Mutating an antibody Fv against HigB

The target is the bacterial endoribonuclease HigB: MIISYRHKGLELYATKGDRSKLQQSHVTKIRLILTRLDAARSPEQMNQVGYAFHSLKGNLEGFYAVKVSGNWRIIFRFEGENAADVDYIDYH

The starting Fv, with heavy (H:) and light (L:) chains each numbered sequentially: VH: QVQLVESGGGVVRPGRSLRLSCAASGFPVRTLGMNWVRQAPGKGLEWVAYIRAGSNKKYYRDSVKGRFTISRDDSKNTLYLQMNSLRTEDTAVYYCARDYYPRGDSEDDDDDHAVWGLGTTVTVSS VL: DIVMTQSPLSLSVTPGEPASISCRSSQSLVDIDGVSLLDWYLQKPGHSPQLLIYLASNRSSGVPDRFSGSGSGTEYTLKISRVEAEDVGVYYCMQHYEWPRTFGQGTKLEIK

Here is the predicted structure of the unmutated complex.
């Protein structure tokens, strides 16, 4: 279960269906990723073909990333069986 | 508002123990990675230990492994460094430090910035 | 361990003039996403360290725009476009690419 968001636009989309703060070309992929993440009980369950799943370093120690499109990622950490601090970032 | 205050430093003989405390205010101590960093008199900065946000995953510099233990008490909002078998080369000012959240743009939340305490002095001498 | 080598170790600058500090790492600090895991700190006399530049080039909140960071791979530079009296202290680079985290030796900046 996703228990918290760091990205306000992502939170609006997940809780209210409001996609106005997201790139519209990404919305379908974001929906798929969030649906899987909400059902996941561990970060490894996000290791899906095409997701480019990997762990992050430095000040994101304990976070994982999955690819949305181009340089855009959804990142998250786990607290127990719950996903937390879900964010949506551009690596450019 | 966001603050770290270290305590528990002192003068001890080699082989003794000390426990350092780092009281956090303005944020839950579990929300970002926490570090101990030390500085010997007249020397540079040296990273000592780390505990991961929201977990008990820990990392240590090799020279303190098996002697030092980093821990966090979420109910007291406090970070600890238990230092056993102290040596003269452990003499330093010890800082606790919170990691920043590395969103590289318009994050205006003070809770995401790097925070350092003022340090507490540990002197190990015979 | 990643060795961080700073140059120069000491710098004496006339107020209003530029300063440049370099930091070299024994291996690349660039992660899989192309992010350089290198930060710059300033320790003013009698104070704890403060973050200046994070992830090679981003100014921390409240840091004047006369400070800039650049570089990638194994070579990084901190520049001060016009040095002021308040810039006095010891500058450290720090890598957080791998454990243990490691600092450079420090560069002491003084006013001439």
């Amino acid at each position: 279960m996703i228990i918290s968001y760091r990205h306000k636009g992502l939170e609006l989309y997940a809780t209210k269906g409001d996609r106005s703060k997201l790139q519209q070309s990404h919305v379908t992929k974001i929906r798929l990723i969030l649906t899987r993440l909400d059902a996941a009980r561990s970060p490894e369950q996000m290791n899906q073909v095409g997701y480019a799943f990997h762990s992050l370093k430095g000040n994101l120690e304990g976070f994982y990333a999955v690819k949305v499109s181009g340089n855009w990622r959804i990142i998250f950490r786990f607290e127990g069986e719950n996903a937390a601090d879900v964010d949506y970032i551009d690596y450019h | 508002q966001v603050q770290l205050v270290e305590s528990g430093g002192g003068v001890v003989r080699p082989g003794r123990s000390l426990r350092l405390s780092c009281a956090a205010s303005g944020f839950p101590v579990r929300t970002l990675g926490m570090n101990w960093v030390r500085q010997a008199p007249g020397k540079g900065l040296e990273w000592v230990a780390y505990i991961r946000a929201g977990s008990n995953k820990k990392y240590y510099r090799d020279s303190v492994k098996g002697r030092f233990t980093i821990s966090r008490d979420d109910s007291k909002n406090t970070l600890y460094l238990q230092m056993n078998s102290l040596r003269t080369e452990d003499t330093a000012v010890y800082y606790c430090a919170r990691d920043y959240y590395p969103r590289g743009d318009s994050e205006d939340d003070d809770d995401d910035h790097a925070v350092w305490g003022l340090g507490t002095t540990v002197t190990v001498s015979s | 361990d990643i060795v961080m080598t700073q140059s120069p170790l000491s710098l004496s600058v006339t107020p209003g003039e530029p300063a440049s500090i370099s930091c070299r790492s024994s291996q690349s600090l660039v992660d899989i996403d192309g992010v350089s895991l290198l930060d710059w700190y300033l320790q003013k006399p009698g104070h704890s360290p403060q973050l200046l530049i994070y992830l090679a080039s981003n100014r921390s909140s409240g840091v004047p725009d006369r400070f800039s960071g650049s570089g990638s791979g194994t070579e990084y530079t901190l520049k001060i476009s016009r040095v002021e009296a308040e810039d006095v202290g010891v500058y450290y680079c720090m890598q957080h690419y791998e454990w243990p985290r490691t600092f450079g030796q420090g560069t002491k900046l003084e006013i001439k």

All structures and effects described here are a model's predictions, plausible but untested by experiment.

What does H:A53D/H:R103T/L:H96Q do, given that H:Ala53 grazes the target's Arg77, H:Arg103 rests on its Ile89, and L:His96 packs and forms a backbone hydrogen bond with its Gly58? It is expected to reduce affinity greatly. L:Gln96 adds hydrogen bonding to target Asn59, but H:Thr103 hardly reaches Ile89, the binder shifts, and H:Arg52 loses its salt bridge to target Glu61. These losses may outweigh the new bonding, though no single mutation can be blamed.

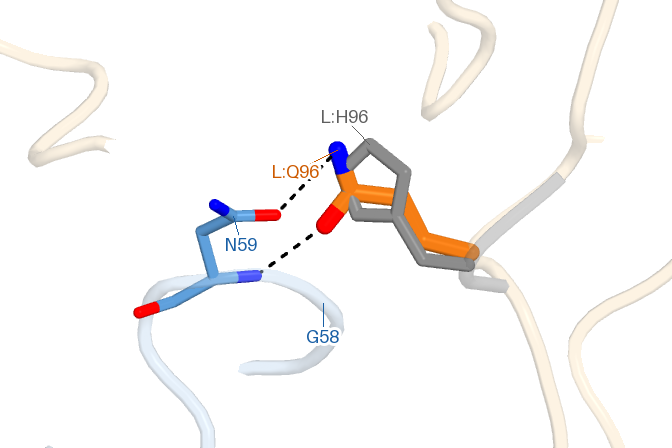
L:H96Q, with the old side chain in gray, the new one in orange, and target Gly58 and Asn59 in blue. Each close-up shows one of several predicted models, with close polar atoms joined by dashes; the text goes by what most predictions agree on, which may be fewer bonds.

How does L:Y97H fare, replacing a tyrosine that lies against target Lys57? The predicted loss is large. No reliable pose emerges, but histidine's smaller, more polar ring may be a poorer partner for the lysine's long side chain.

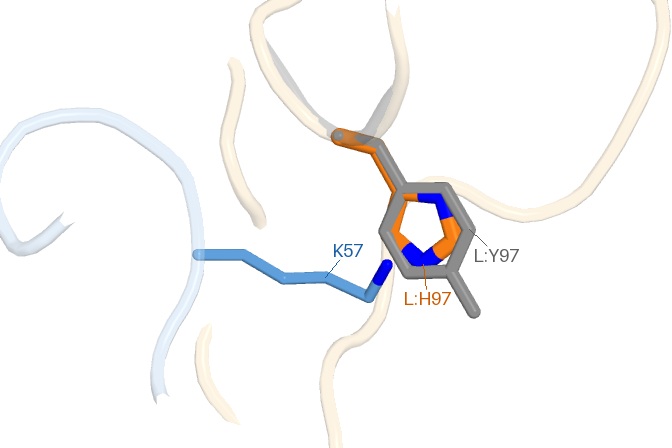
L:Y97H overlaid on the earlier pose, beside target Lys57.

H:Arg103 rests on target Ile89, L:Asp33 bonds with target His54, Tyr91 and Arg73, and L:Arg101 hydrogen-bonds to the backbone of target Gly58, so what follows from H:R103L/L:D33Q/L:R101T? Affinity is expected to fall sharply. The binder cannot be placed with confidence; removing these charged side chains may cost it polar anchors.

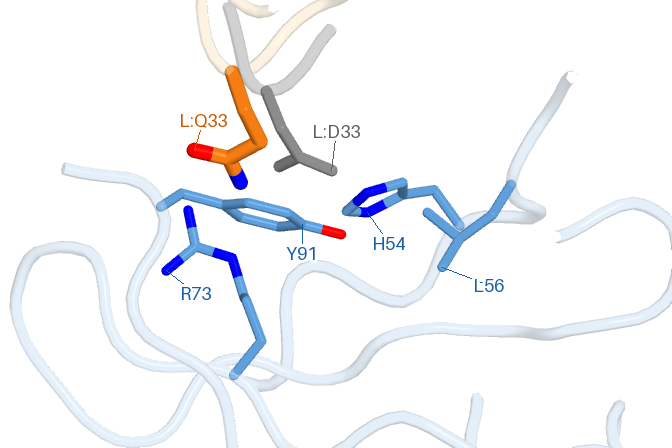
L:D33Q overlaid on the earlier pose, near target His54, Arg73 and Tyr91.

What about H:Y101E, where the tyrosine packs against target Arg6 and Leu60 and hydrogen-bonds to Asp87? It brings a large predicted loss. The pose is uncertain, but glutamate probably gives up the ring's packing and brings a negative charge toward Asp87.

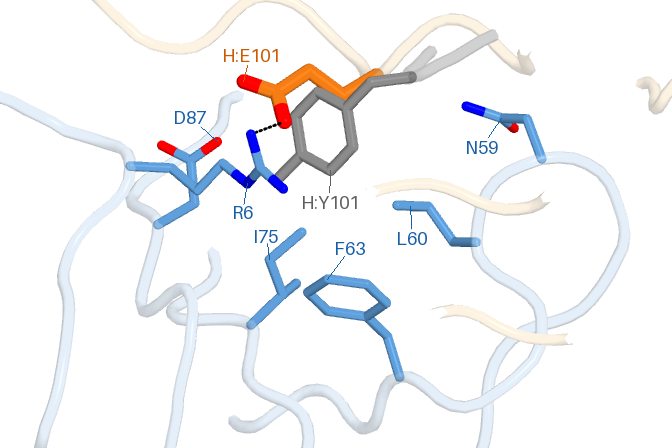
H:Y101E among target residues including Arg6, Leu60 and Asp87.

What happens when L:R101Y replaces the arginine that bonds to the backbone of target Gly58? This design is expected to reduce affinity greatly. It yields no dependable structure, though a rigid ring may fit poorly where a flexible hydrogen-bond donor reaches the target loop.

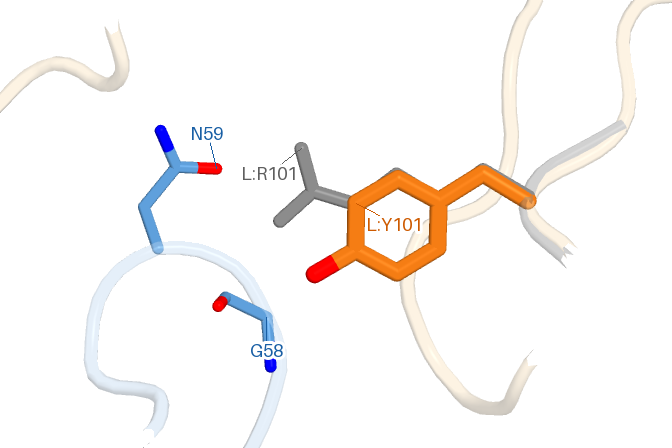
L:R101Y overlaid on the earlier pose, with target Gly58 and Asn59.

How does L:H96N compare, given the histidine's packing and backbone bond with target Gly58? It is expected to enhance affinity and becomes the running best. L:Asn96 stays against Gly58 and hydrogen-bonds to target Asn59, while the bonds from this position and L:Arg101 to the Gly58 backbone disappear. The short amide seems well placed to pair with Asn59.

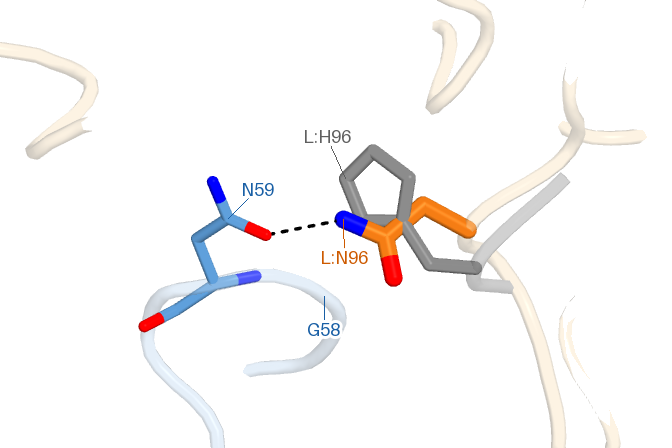
L:H96N beside target Gly58 and Asn59.

With L:Asn96 in place, what comes of H:Y101E, again replacing the tyrosine that meets target Arg6, Leu60 and Asp87? Once more there is a large predicted loss. H:Glu101 forms a salt bridge with Arg6 but sits near the negative Asp87, and H:Asp112 loses its own bridge to Arg6. The design apparently just trades salt bridges while adding repulsion and abandoning Leu60.

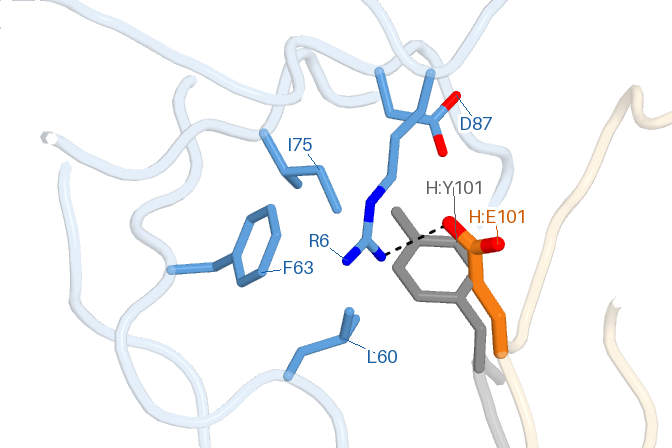
H:Y101E with target Arg6, Leu60, Phe63, Ile75 and Asp87.

H:Arg52 pairs with target Glu61, L:Asp33 touches target His54 and Tyr91, and L:Tyr97 lies on target Lys57, so what does H:R52F/L:D33K/L:Y97R do? A steep drop in affinity is predicted. No trustworthy pose is available, but losing the Glu61 salt bridge and putting positive charges near target Arg73 and Lys57 could both contribute.

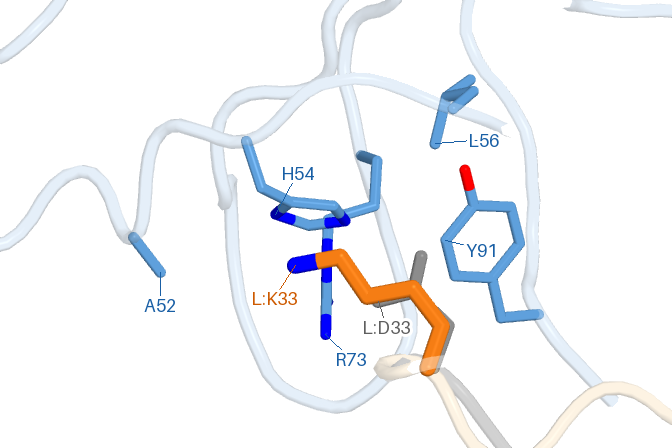
L:D33K overlaid on the earlier pose, near target His54, Arg73 and Tyr91.

What is the effect of H:E107Y, at a glutamate with no lasting target contact? The result is a predicted gain, and the mutation joins L:H96N in the running best. H:Tyr107 packs against target Lys8 and hydrogen-bonds to Glu11, while L:Val35 picks up packing on target Tyr91 and L:Asn96 a backbone bond to Gly58. Tyrosine likely extends the interface by offering both a flat surface and a hydroxyl.

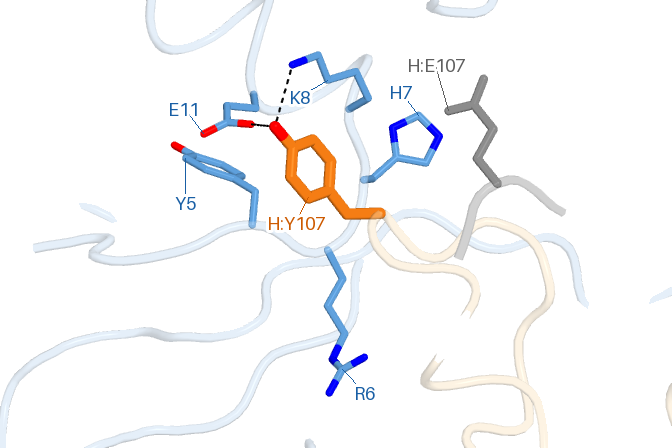
H:E107Y, with the old binder overlaid on the new pose, near target His7, Lys8 and Glu11.

How does H:D99Y/H:Y101E/L:N96T fare, when H:Asp99 touches target Asn59, H:Tyr101 meets Arg6, Leu60 and Asp87, and L:Asn96 bonds with Gly58 and Asn59? It is expected to reduce affinity severely. Its contacts cannot be assigned reliably. H:Y101E could account for the loss alone, so little is learned about the other mutations.

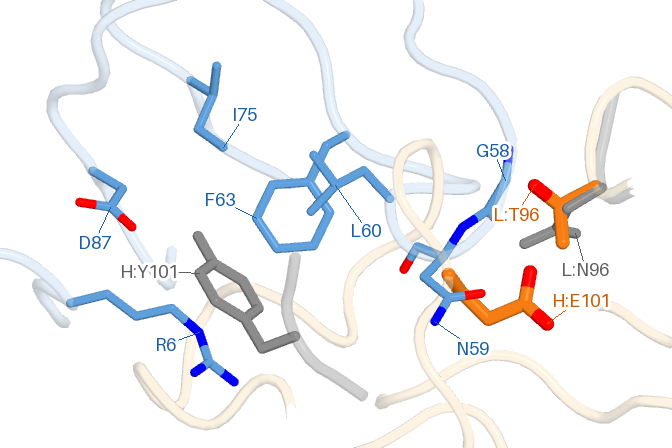
H:Y101E/L:N96T overlaid on the earlier pose, with target Arg6, Gly58, Asn59, Leu60 and Asp87.

What about H:R52S/H:G54S/L:R101N, where H:Arg52 pairs with target Glu61, H:Gly54 skims Arg77 and Glu79, and L:Arg101 now bonds with Gly58 and Asn59? The predicted loss is large. The placement is unresolved, but serine and asparagine are plausibly too short to reach the arginines' partners.

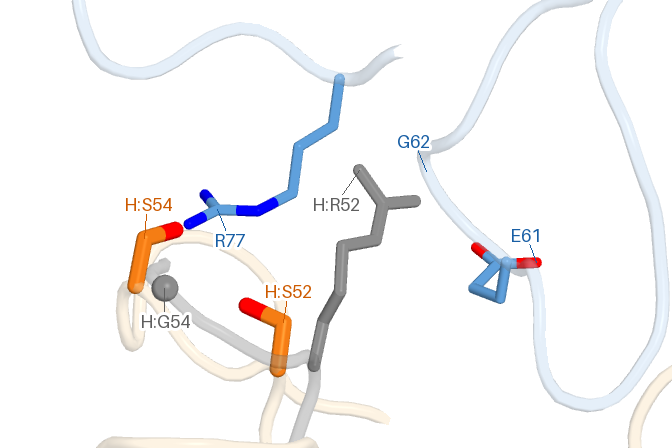
H:R52S/H:G54S overlaid on the earlier pose, near target Glu61, Gly62 and Arg77.

What does H:A53Q do at an alanine that only brushes target Arg77? It is expected to reduce affinity. H:Gln53 packs against target Phe63, while L:Val35 loses its packing on target Tyr91. This exchange does not clearly explain the result.

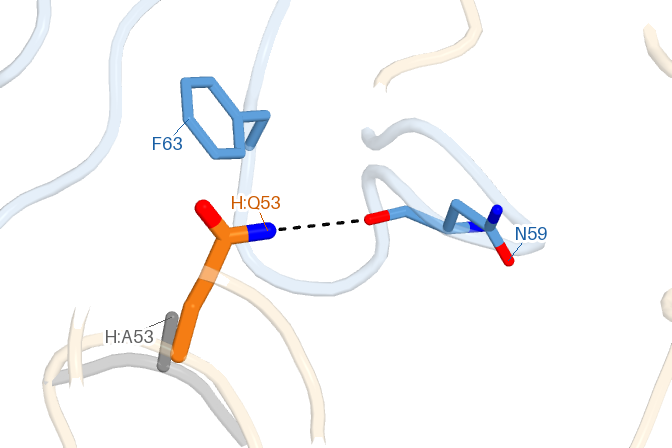
H:A53Q beside target Asn59 and Phe63.

H:Gly54 skims target Arg77 and Glu79, H:Gly104 has no stable partner, and L:Asp31 grazes target Lys57, so what follows from H:G54Y/H:G104I/L:D31E? Together they are expected to enhance affinity, and all three enter the running best. H:Tyr54 lies against Arg77 and H:Ile104 against target His92, while L:Glu31 remains marginal. The binder shifts, bringing H:Asp105 onto target Trp72 and Asp90, at the cost of H:Arg30's salt bridge to Glu79 and L:Asn96's backbone bond to Gly58. Larger side chains at the glycines probably fill unused space, although no mutation is tested separately.

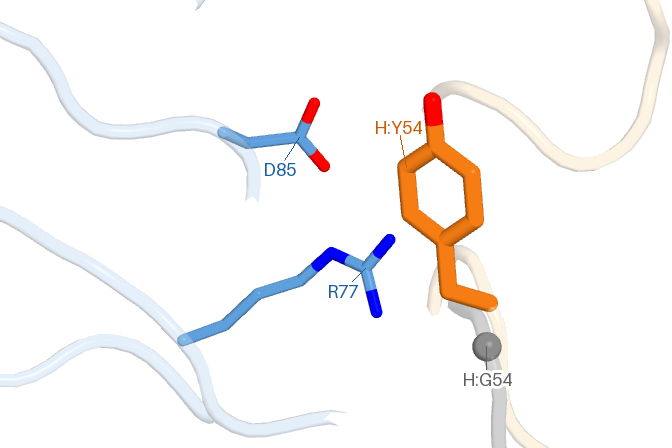
H:G54Y with target Arg77 and Asp85.

How does H:Y101K fare, replacing the tyrosine that lies on target Arg6, Leu60 and Asp87 and hydrogen-bonds to the last? A large loss is predicted. H:Lys101 forms a salt bridge with Asp87 but approaches the positive Arg6, and H:Asp105 lets go of target Asp90. This mirrors glutamate: either charge finds a like charge nearby, so the site seems to suit a neutral ring.

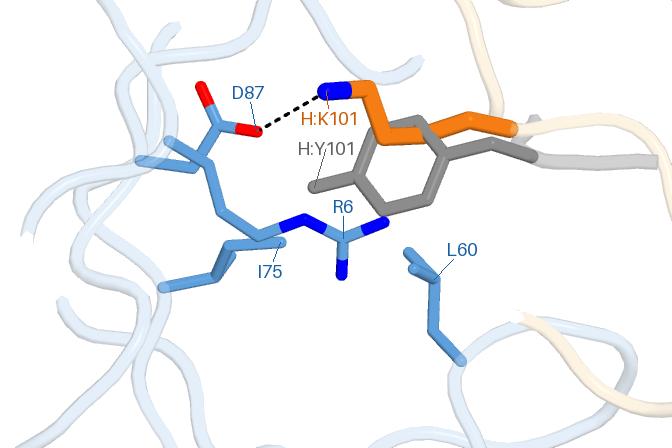
H:Y101K among target Arg6, Leu60, Ile75 and Asp87.

What comes of H:Y59A/H:Y100W/L:Y97F, whose tyrosines respectively hydrogen-bond to target Glu61, hold Asn59 and rest on Lys57? The combination gives a predicted loss. H:Trp100 keeps the packing and backbone bond with Asn59, and L:Phe97 stays on Lys57 and adds a backbone bond. H:Ala59, however, no longer reaches Glu61, and H:Asp105 leaves target Asp90. The missing Glu61 contact is a plausible cause, though it is not isolated.

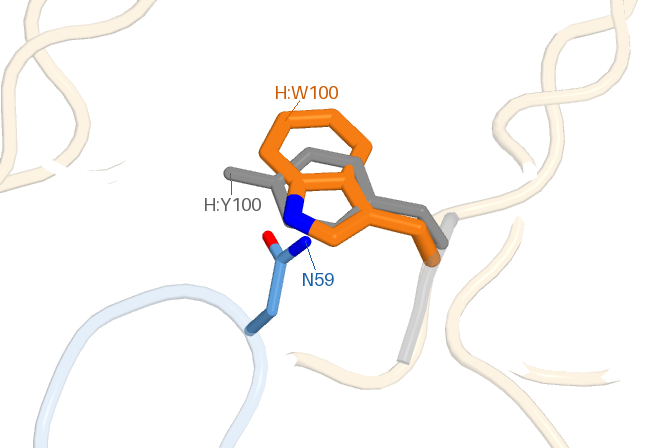
H:Y100W beside target Asn59.

What does H:D112E do to a design whose aspartate forms a salt bridge with target Arg6? Predicted affinity is essentially unchanged, and the running best keeps aspartate. H:Glu112 makes the same bridge, suggesting that charge matters more than length here.

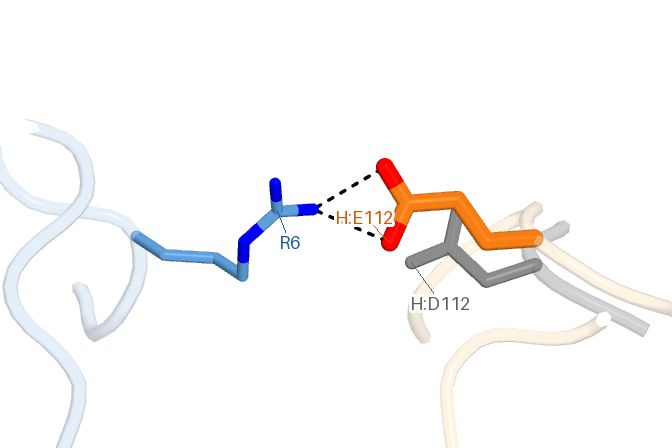
H:D112E beside target Arg6.

How does L:N96Y compare, when the asparagine touches target Gly58 and hydrogen-bonds to Asn59? It is expected to reduce affinity. L:Tyr96 packs against both residues without that bond, and H:Asp105 and H:Tyr107 lose their bonds to the target backbone. New light-chain contacts with target Tyr91 and His92 apparently do not compensate, which suggests that a compact amide suits this spot better than a bulky ring.

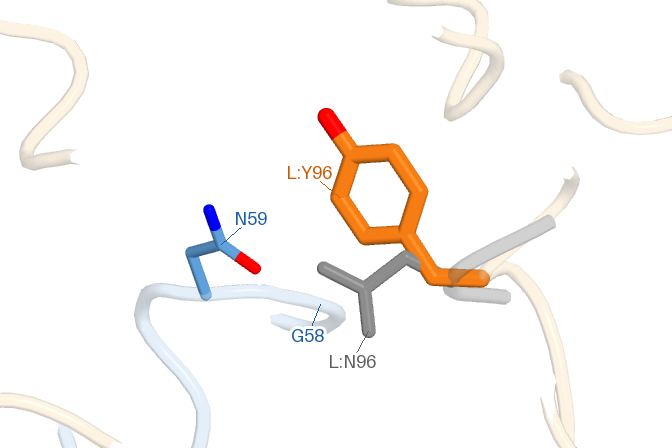
L:N96Y with target Gly58 and Asn59.

The overall best design carries H:G54Y/H:G104I/H:E107Y/L:D31E/L:H96N, with a confidently modelled interface and a large predicted gain over the start: VH: QVQLVESGGGVVRPGRSLRLSCAASGFPVRTLGMNWVRQAPGKGLEWVAYIRAYSNKKYYRDSVKGRFTISRDDSKNTLYLQMNSLRTEDTAVYYCARDYYPRIDSYDDDDDHAVWGLGTTVTVSS VL: DIVMTQSPLSLSVTPGEPASISCRSSQSLVEIDGVSLLDWYLQKPGHSPQLLIYLASNRSSGVPDRFSGSGSGTEYTLKISRVEAEDVGVYYCMQNYEWPRTFGQGTKLEIK

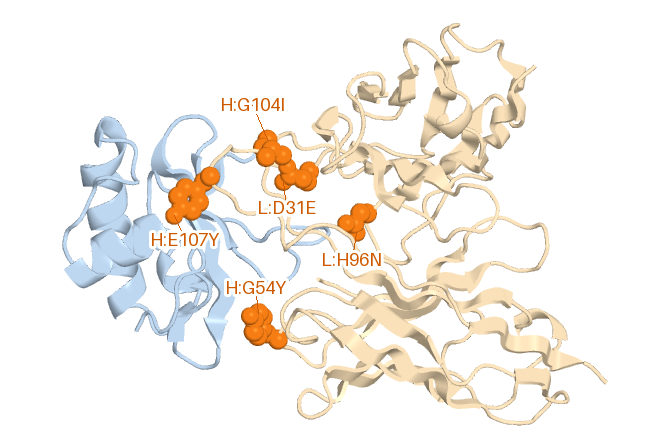
The whole final complex, with the target pale blue, the binder pale orange, and side chains that differ from the start as orange spheres.

The predictions favor a binder that holds HigB's loop from Lys57 to Gly62. That means a short amide at L:96 and arginine at L:101 for Asn59, arginine at H:52 with H:Tyr59 and L:Trp99 for Glu61, and a tyrosine-like ring at L:97 for Lys57. They also favor tyrosine at H:101 between target Arg6 and Asp87, and accept either acidic residue at H:112 for Arg6. L:Asp33 is retained opposite target Arg73. At the edges, tyrosine at H:107 is expected to help, as is the combination that includes tyrosine at H:54 and isoleucine at H:104.

The predictions argue against either charge at H:101, tyrosine at L:96 or L:101, histidine at L:97 and glutamine at H:53. Less certainly, since these changes come only in combinations, they also discourage removing the side chains that hold target Glu61.